# Side-chain swaps in a nanobody against ribonuclease VapC

The target is ribonuclease VapC from Prosthecobacter, possibly a single domain of it: MVLADTNVWVDFLKGKNSDQRLGQMLWAGEIVTHWIVIGELAVGGLANRGQFLSDLRELERVEAATERESLVLIENRKLYGRGIRWNDVQLLASCLIHHVPLWTHDRRLHDAAMELGCAWQG

The starting binder is a nanobody (VHH): QVQLVESGGGLVQAGGSLRLSCVVSGSKASAYLMGWYRQAPGKQRELVAAIMFAGFTYYVDSVKGRFTISKDNAKKTVYLQMNSLKPEDTADYFCNLRKFKAHSDAVWGQGTQVTVSS

Backbone model:
């Protein structure tokens, strides 16, 4: 089970003959989602919005880390001043707590996930 | 409860076309992923095409540009349009559906034979 970050979804939705890996993993039931990823996609410009959001809500979800857990992670692992957003920290915290690899196309977030031991490397 | 009925297989010459149909019946049909697998003699069953998230499709490389998967939600039917058929497309073709959340809830049809002669 792998949590796909918002930019993985965006690249999938934009790519017309690009890497079908997300699609293959969705078919295999290997992708989980997070309420933050759902929210970030929902504020974007979506084609076929109603069906896409309906399908997205059917995916298994990683339980979100609390505000306290996320803030503790920032301080203990020095995640500040690195270009990592608040939403990204919440994904990292959720992935660590629930032992779910994080898949991201953002180099900075990927490096942080590697340091924490929760980066998906497939 | 959920049943799949496949149709449209048969014998066709290389370069020809076939359209497979799979009708889904049962008390619940929401939020299903639908796909076609095939199994040639002596080979493992392989995913050929799938239709999923908001109509996004997957195709195995060997059929891209030749096969088209589609579905009609009102008829609860998935189709596989197979064009430019080749002898290596000869196989039993199986309709499959599954729910996003349930990894073991896959439902299979009984299959329909496609034979492509040279």

The site is largely helical. The target's W27 is surrounded by binder framework and CDR residues, its W9, F12, L13, L26 and F52 offer a hydrophobic patch to CDR2, and its D55 and E58 form an acidic edge. Numbering is sequential along each chain, rather than by an antibody scheme.

All structures and binding effects, however plausible, are computed and not measured. Each mutant is made from, and compared with, the best design so far, called the parent sequence.

## F56L

Binder F56, in CDR2, rests against target F12 and L13. The predicted verdict on F56L is an equivalent binder, and the swap is not kept. Leucine keeps both contacts, suggesting that an aromatic ring is dispensable here, although binder F100 loses touch with target L59.

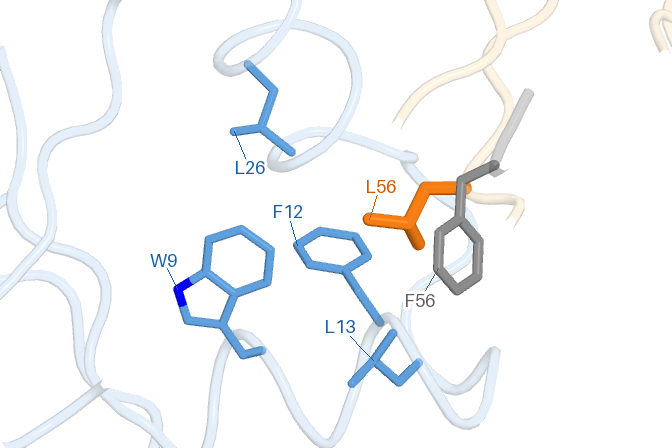
F56L beside target F12 and L13, with the old side chain gray, the new one orange and target residues blue. Here and below, any dashes link polar atoms that lie close in one sampled model; the discussion ignores those that don't recur across predictions.

## M34L, F56T and H103V

Binder M34 grazes target W27, F56 meets target F12 and L13, and H103 has no steady partner. On this prediction, the three swaps would weaken binding. The mutant cannot be placed reliably on the target. Small, polar threonine may cover the hydrophobic pair poorly, but its effect is not isolated.

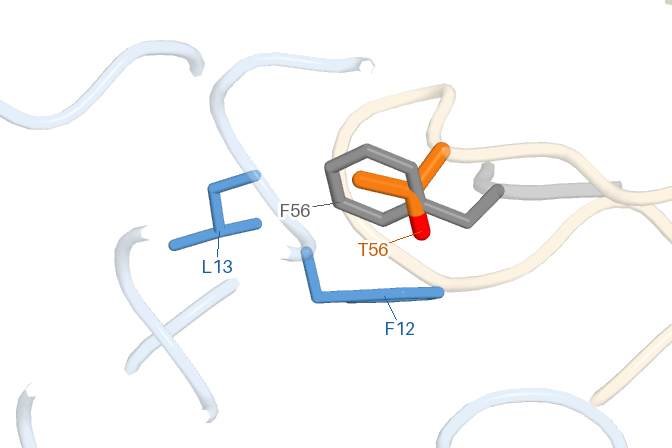
F56T with target F12 and L13.

## R98W

Binder R98, in CDR3, lies against target W27 and hydrogen-bonds to its backbone. R98W is predicted to lower affinity. No dependable complex emerges; a rigid indole probably cannot substitute for a flexible chain with a donor at its tip.

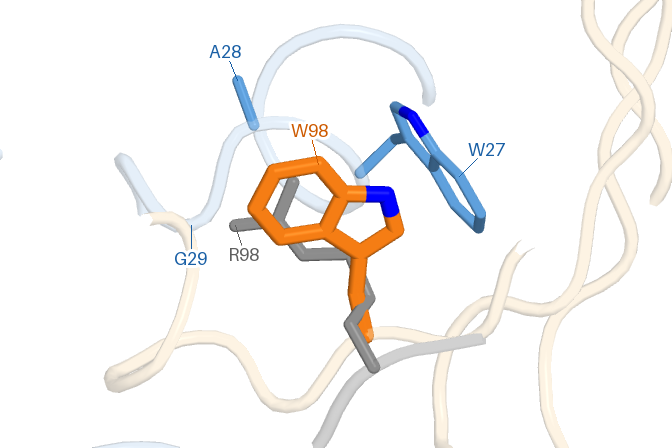
R98W overlaid on the earlier design's pose, with target W27, A28 and G29.

## L33M and M52L

Binder L33 contacts target W27, and binder M52 contacts target G23. If tested, this mutant should come out ahead, and it becomes the parent sequence. Both contacts persist, while M33 adds target L26 and L52 adds target W27. Fuller hydrophobic coverage of this helix is the likely benefit, though neither swap can be credited alone.

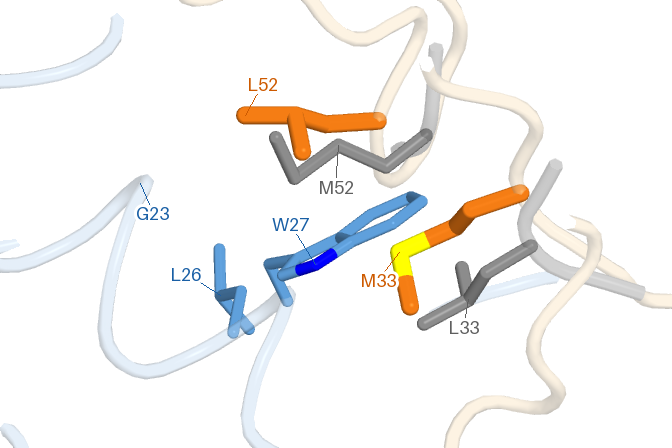
L33M and M52L with target G23, L26 and W27.

## A31L, M33I and A50P

Binder A31 has no stable contact in this parent, M33 spans target L26 and W27, and A50 adjoins W27. The computed verdict is an impaired binder, with no reliable placement. Isoleucine may lack methionine's reach, and proline may distort the strand carrying position 50; the causes cannot be separated.

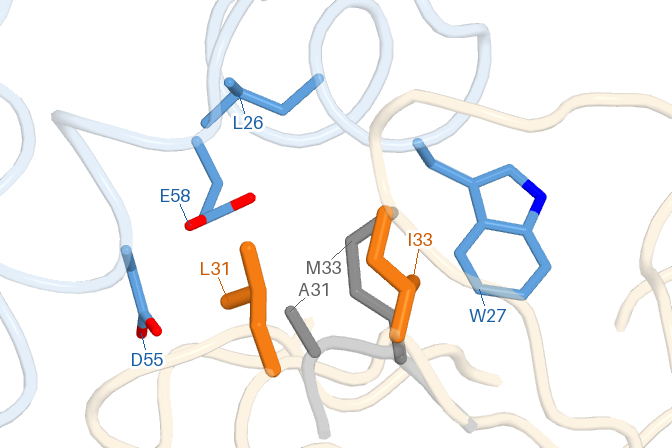
M33I and A31L with target L26, W27, D55 and E58.

## A50M and F53Y

Binder A50 sits against target W27, while F53 fills a pocket formed by target W9, L26, F52, D55, L56 and L59. These swaps are predicted to make binding much weaker. The binding mode becomes uncertain. Methionine could crowd the tryptophan, and tyrosine could force a hydroxyl into mostly nonpolar surroundings.

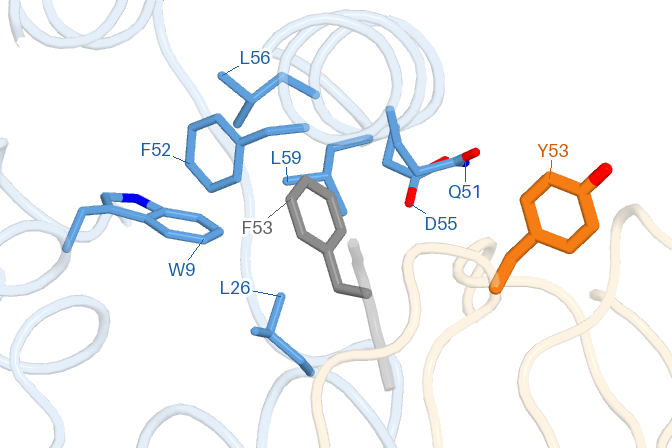
F53Y overlaid on the earlier design's pose, with target W9, L26, F52 and D55.

## G35D

Binder G35 only brushes target W27. The model classes G35D as affinity-lowering and finds no convincing complex. Aspartate probably brings both bulk and a poorly solvated charge into the tight space beside the indole.

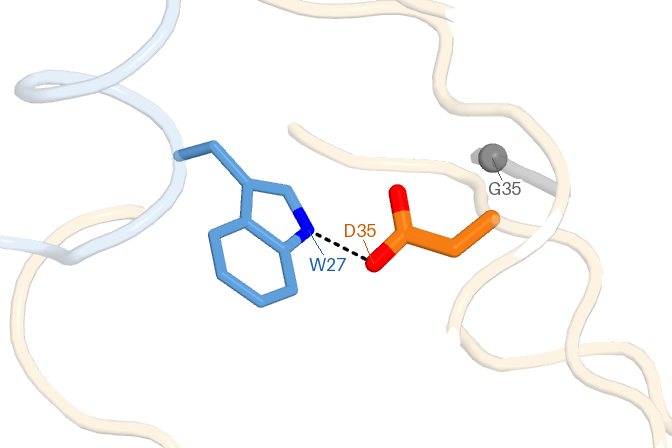
G35D with target W27.

## L52D and F53Y

Binder L52 covers target G23 and W27, and F53 occupies the neighbouring pocket. In a test, this mutant would be expected to trail the parent sequence. Its position on the target is unresolved. Both swaps add polarity against a hydrophobic surface, so either could be responsible.

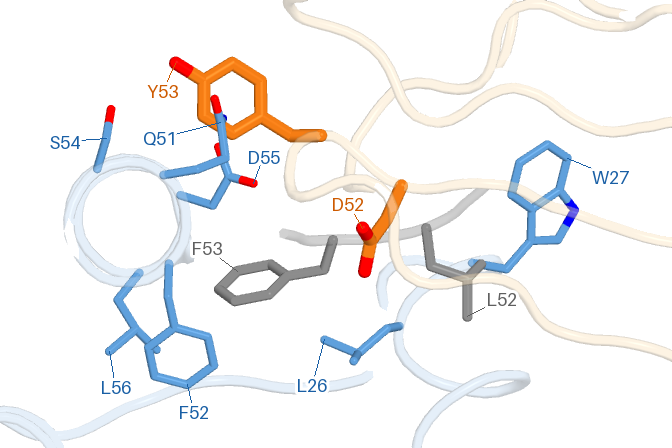
L52D and F53Y overlaid on the earlier design's pose, with target L26, W27, F52 and D55.

## F53E

Here the pocket residue, binder F53, is replaced alone. The predicted verdict is an impaired binder. Glutamate gives up the pocket contacts and lies against target Q51. The interface shifts too: binder L52 leaves target G23 and W27, and binder F100 leaves target E58. A hydrophobic residue at 53 thus appears to hold its neighbours in register.

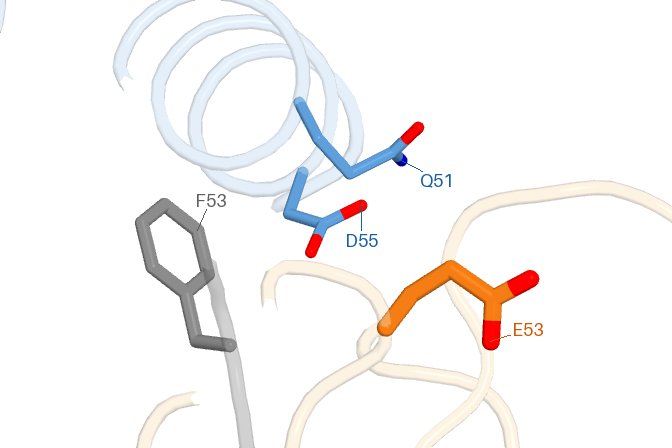
F53E with target Q51 and D55, the old binder overlaid on the new pose.

## F100I

Binder F100, in CDR3, lies along target D55 and E58. On this prediction, F100I would strengthen binding, and it is carried forward. Isoleucine retains both partners and also reaches target L59. Its compact, branched shape may fit the end of this helix better than a flat ring.

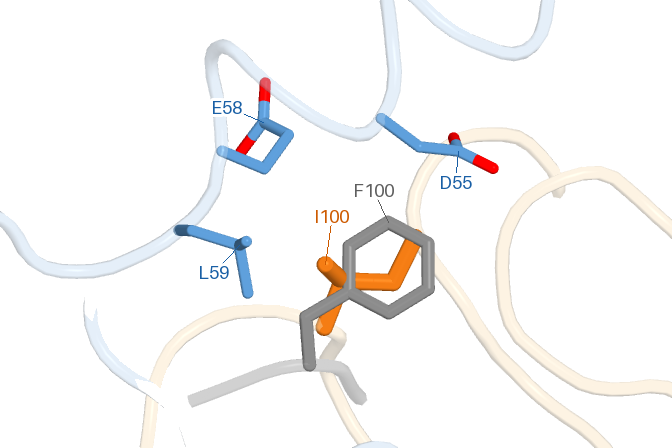
F100I with target D55, E58 and L59.

## A31N

Binder A31, in CDR1, now touches target E58. A31N is predicted to enhance affinity and joins the parent sequence. Asparagine keeps that contact, hydrogen-bonds to target S54 and D55, and bonds through its backbone to E58. Binder H103 also meets target M1. A neutral amide seems well suited to this polar edge, offering hydrogen bonds that a methyl group cannot.

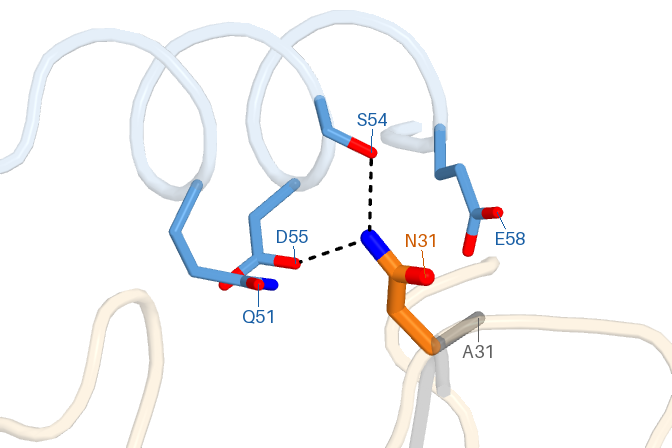
A31N with target S54, D55 and E58.

## N31H, M34W and K101Y

Binder N31 bonds to target S54, D55 and E58, while M34 skims target W27 and K101 skims E58. If tested, the mutant should fall behind the parent sequence. H31 keeps the bond to D55 but only leans on S54 and E58. W34 remains peripheral, Y101 settles against E58, and binder Y58 gains a bond to target Q24. Lost bonds at 31, or lost positive charge near the acidic edge, may outweigh these gains.

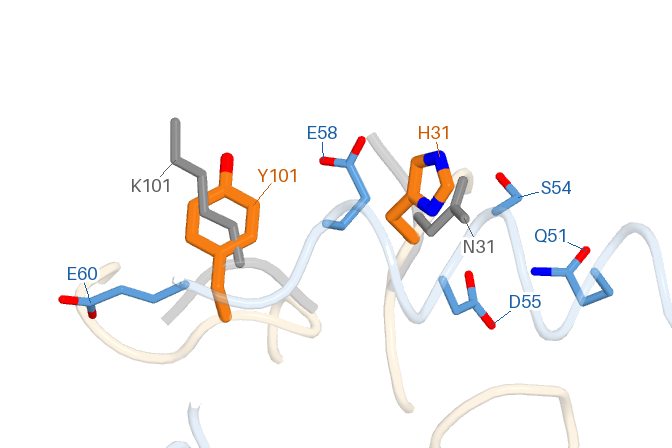
N31H and K101Y with target S54, D55 and E58.

## K28T, F53L and F56V

Binder K28 has no lasting contact, F53 fills the pocket, and F56 covers target F12 and L13. The computed verdict is an improved binder, and all three swaps are kept. T28 stays free of the target. L53 holds target W9, L26, F52 and D55 but not L56 or L59, and V56 keeps both partners. Binder L52 gains target F12, while a backbone bond from binder A54 to target D55 and the H103 contact with target M1 disappear. Smaller side chains may let CDR2 seat more comfortably, but the contacts do not clearly explain the gain.

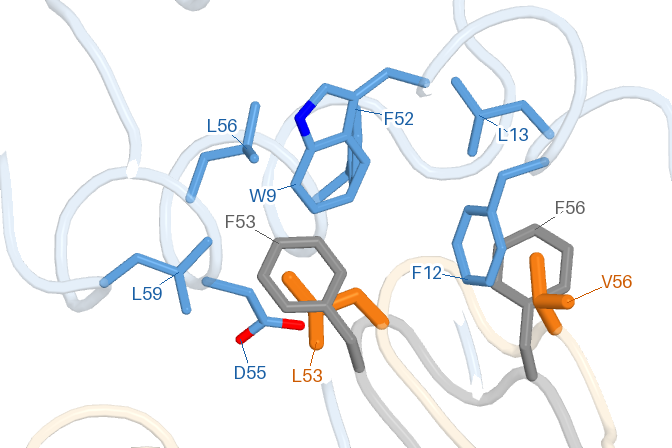
F53L and F56V with target W9, F12, L13, F52 and D55.

## G35A, L53Y and Y58R

Binder G35 is at the margin of target W27, L53 is in the pocket, and Y58 contacts target Q20 and hydrogen-bonds to Q24. Binding is predicted to become far weaker. Y53 engages the pocket extensively, even bonding to the backbone of target D55 and L56, and A35 meets W27. However, binder Y37, L47 and A50 all lose their packing against W27, and R58 only grazes target F12 and G15. New local contacts apparently cannot repay the disruption of the framework face.

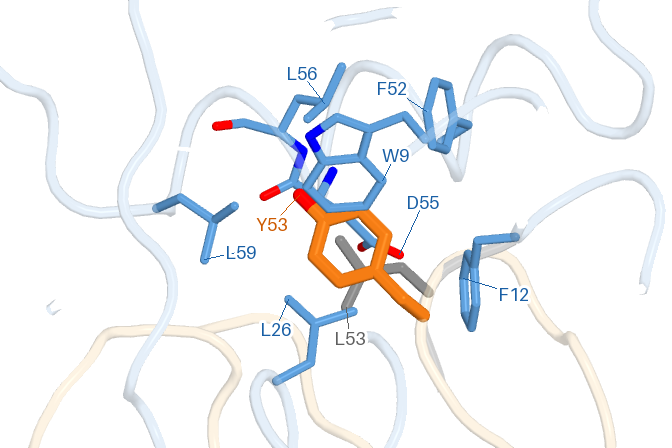
L53Y with target W9, F12, L26, F52, D55 and L56.

## N31H and N96W

Binder N31 secures the polar edge, and N96 borders target W27. The pair is predicted to lower affinity sharply. H31 still bonds to target S54 and D55, though the backbone bond to E58 goes, and W96 still contacts W27. Such modest changes hardly explain so large a loss; crowding by the new tryptophan is one possibility.

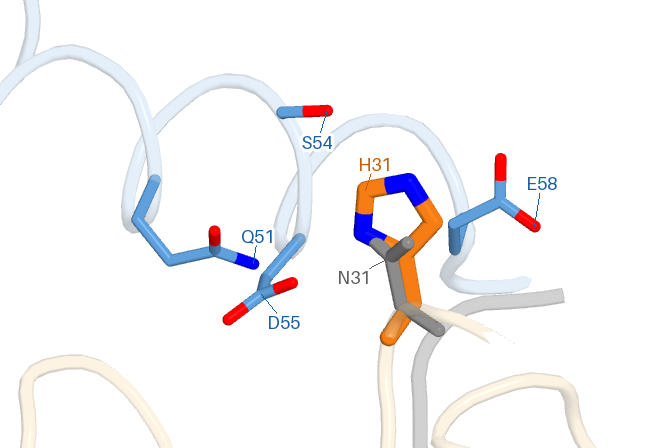
N31H with target S54, D55 and E58.

## R98K

In this parent, binder R98 flanks target W27 without its earlier hydrogen bond. If tested, R98K should come out level with the parent sequence, so arginine stays. Lysine keeps the contact and bonds to the W27 backbone. Either long, flexible, basic side chain seems adequate.

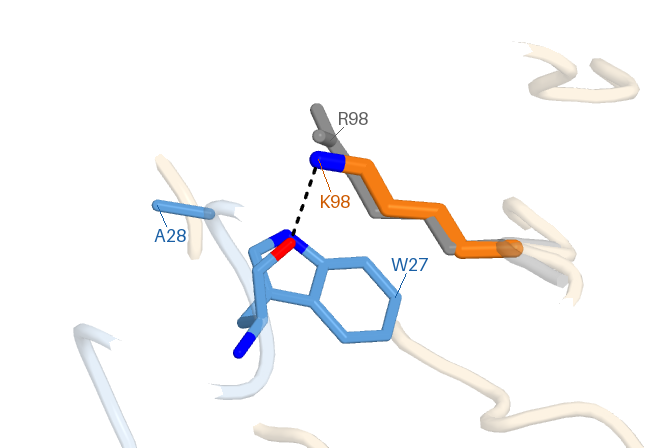
R98K with target W27 and A28.

## M33I, L53E and V56L

Binder M33 bridges target L26 and W27, L53 sits in the pocket, and V56 meets target F12 and L13. The predicted verdict is a severely impaired binder. I33 loses L26, whereas binder L56 keeps its partners and adds target F52. E53 turns to bond with target Q51, close to the like charge of D55, and binder N31 and L52 also lose contacts. Given the earlier F53E result, glutamate is the leading suspect.

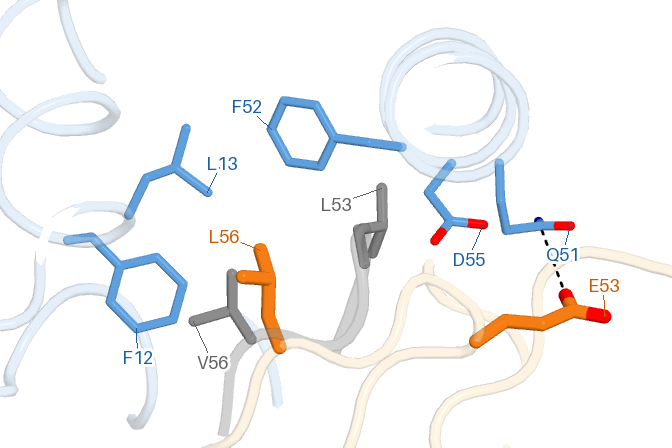
L53E and V56L with target F12, L13, Q51, F52 and D55, the old binder overlaid on the new pose.

## S30A, G35H and A54V

Binder S30 and G35 lightly touch target E58 and W27 respectively, and binder A54 abuts target F52. On this prediction, the swaps would greatly weaken binding. No trustworthy complex is obtained. Histidine at 35 may obstruct W27, as aspartate seemed to, although valine at 54 could also be too bulky.

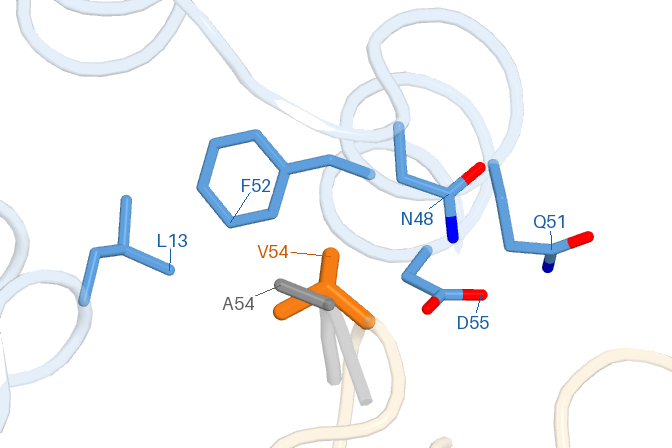
A54V with target L13, N48, Q51, F52 and D55.

## M34L

Binder M34 makes only glancing contact with target W27. M34L is predicted to preserve affinity and is not adopted. Leucine is just as peripheral, which suggests that this swap was not the main problem in the earlier triple mutant.

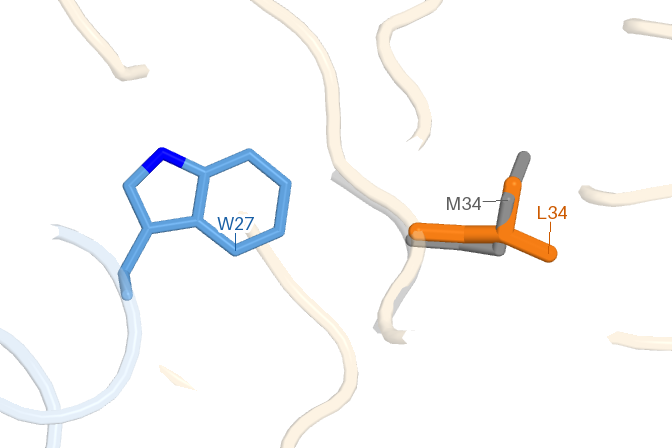
M34L with target W27.

## The resulting design

The best design combines K28T, A31N, L33M, M52L, F53L, F56V and F100I. It is predicted to bind far better than the starting nanobody, with a confidently modelled interface.

Its sequence is: QVQLVESGGGLVQAGGSLRLSCVVSGSTASNYMMGWYRQAPGKQRELVAAILLAGVTYYVDSVKGRFTISKDNAKKTVYLQMNSLKPEDTADYFCNLRKIKAHSDAVWGQGTQVTVSS

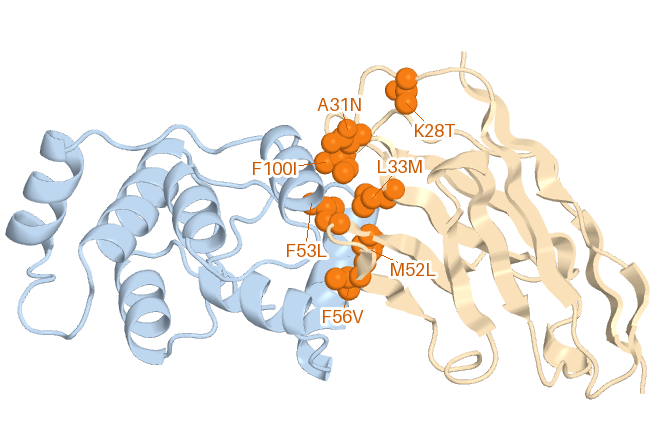
The final complex, with the target pale blue, the binder pale orange and side chains that differ from the start as orange spheres.

## What the target asks of a binder

The predictions favor a close enclosure of target W27 by binder M33, Y37, L47, A50, L52, N96 and R98, with Y37 supplying a hydrogen bond. Position 98 accepts arginine or lysine, but tryptophan is disfavored. Glycine appears safest at 35, and mutants with larger residues at 35, 50 or 96 all fare worse, though mostly in combination with other swaps.

On the hydrophobic patch, the predictions favor nonpolar side chains of moderate size: leucine at binder positions 52 and 53, alanine at 54, and valine or a similar residue at 56. Glutamate at 53 is best avoided, and tyrosine there appears only in mutants predicted to bind more weakly.

Around the rim, they favor asparagine at 31 for hydrogen bonds to target S54, D55 and E58, isoleucine at 100 to reach target L59, and the retained tyrosine at 58 against target Q20 and Q24. Throughout, extra contacts seem worthwhile only when the enclosure of W27 stays intact.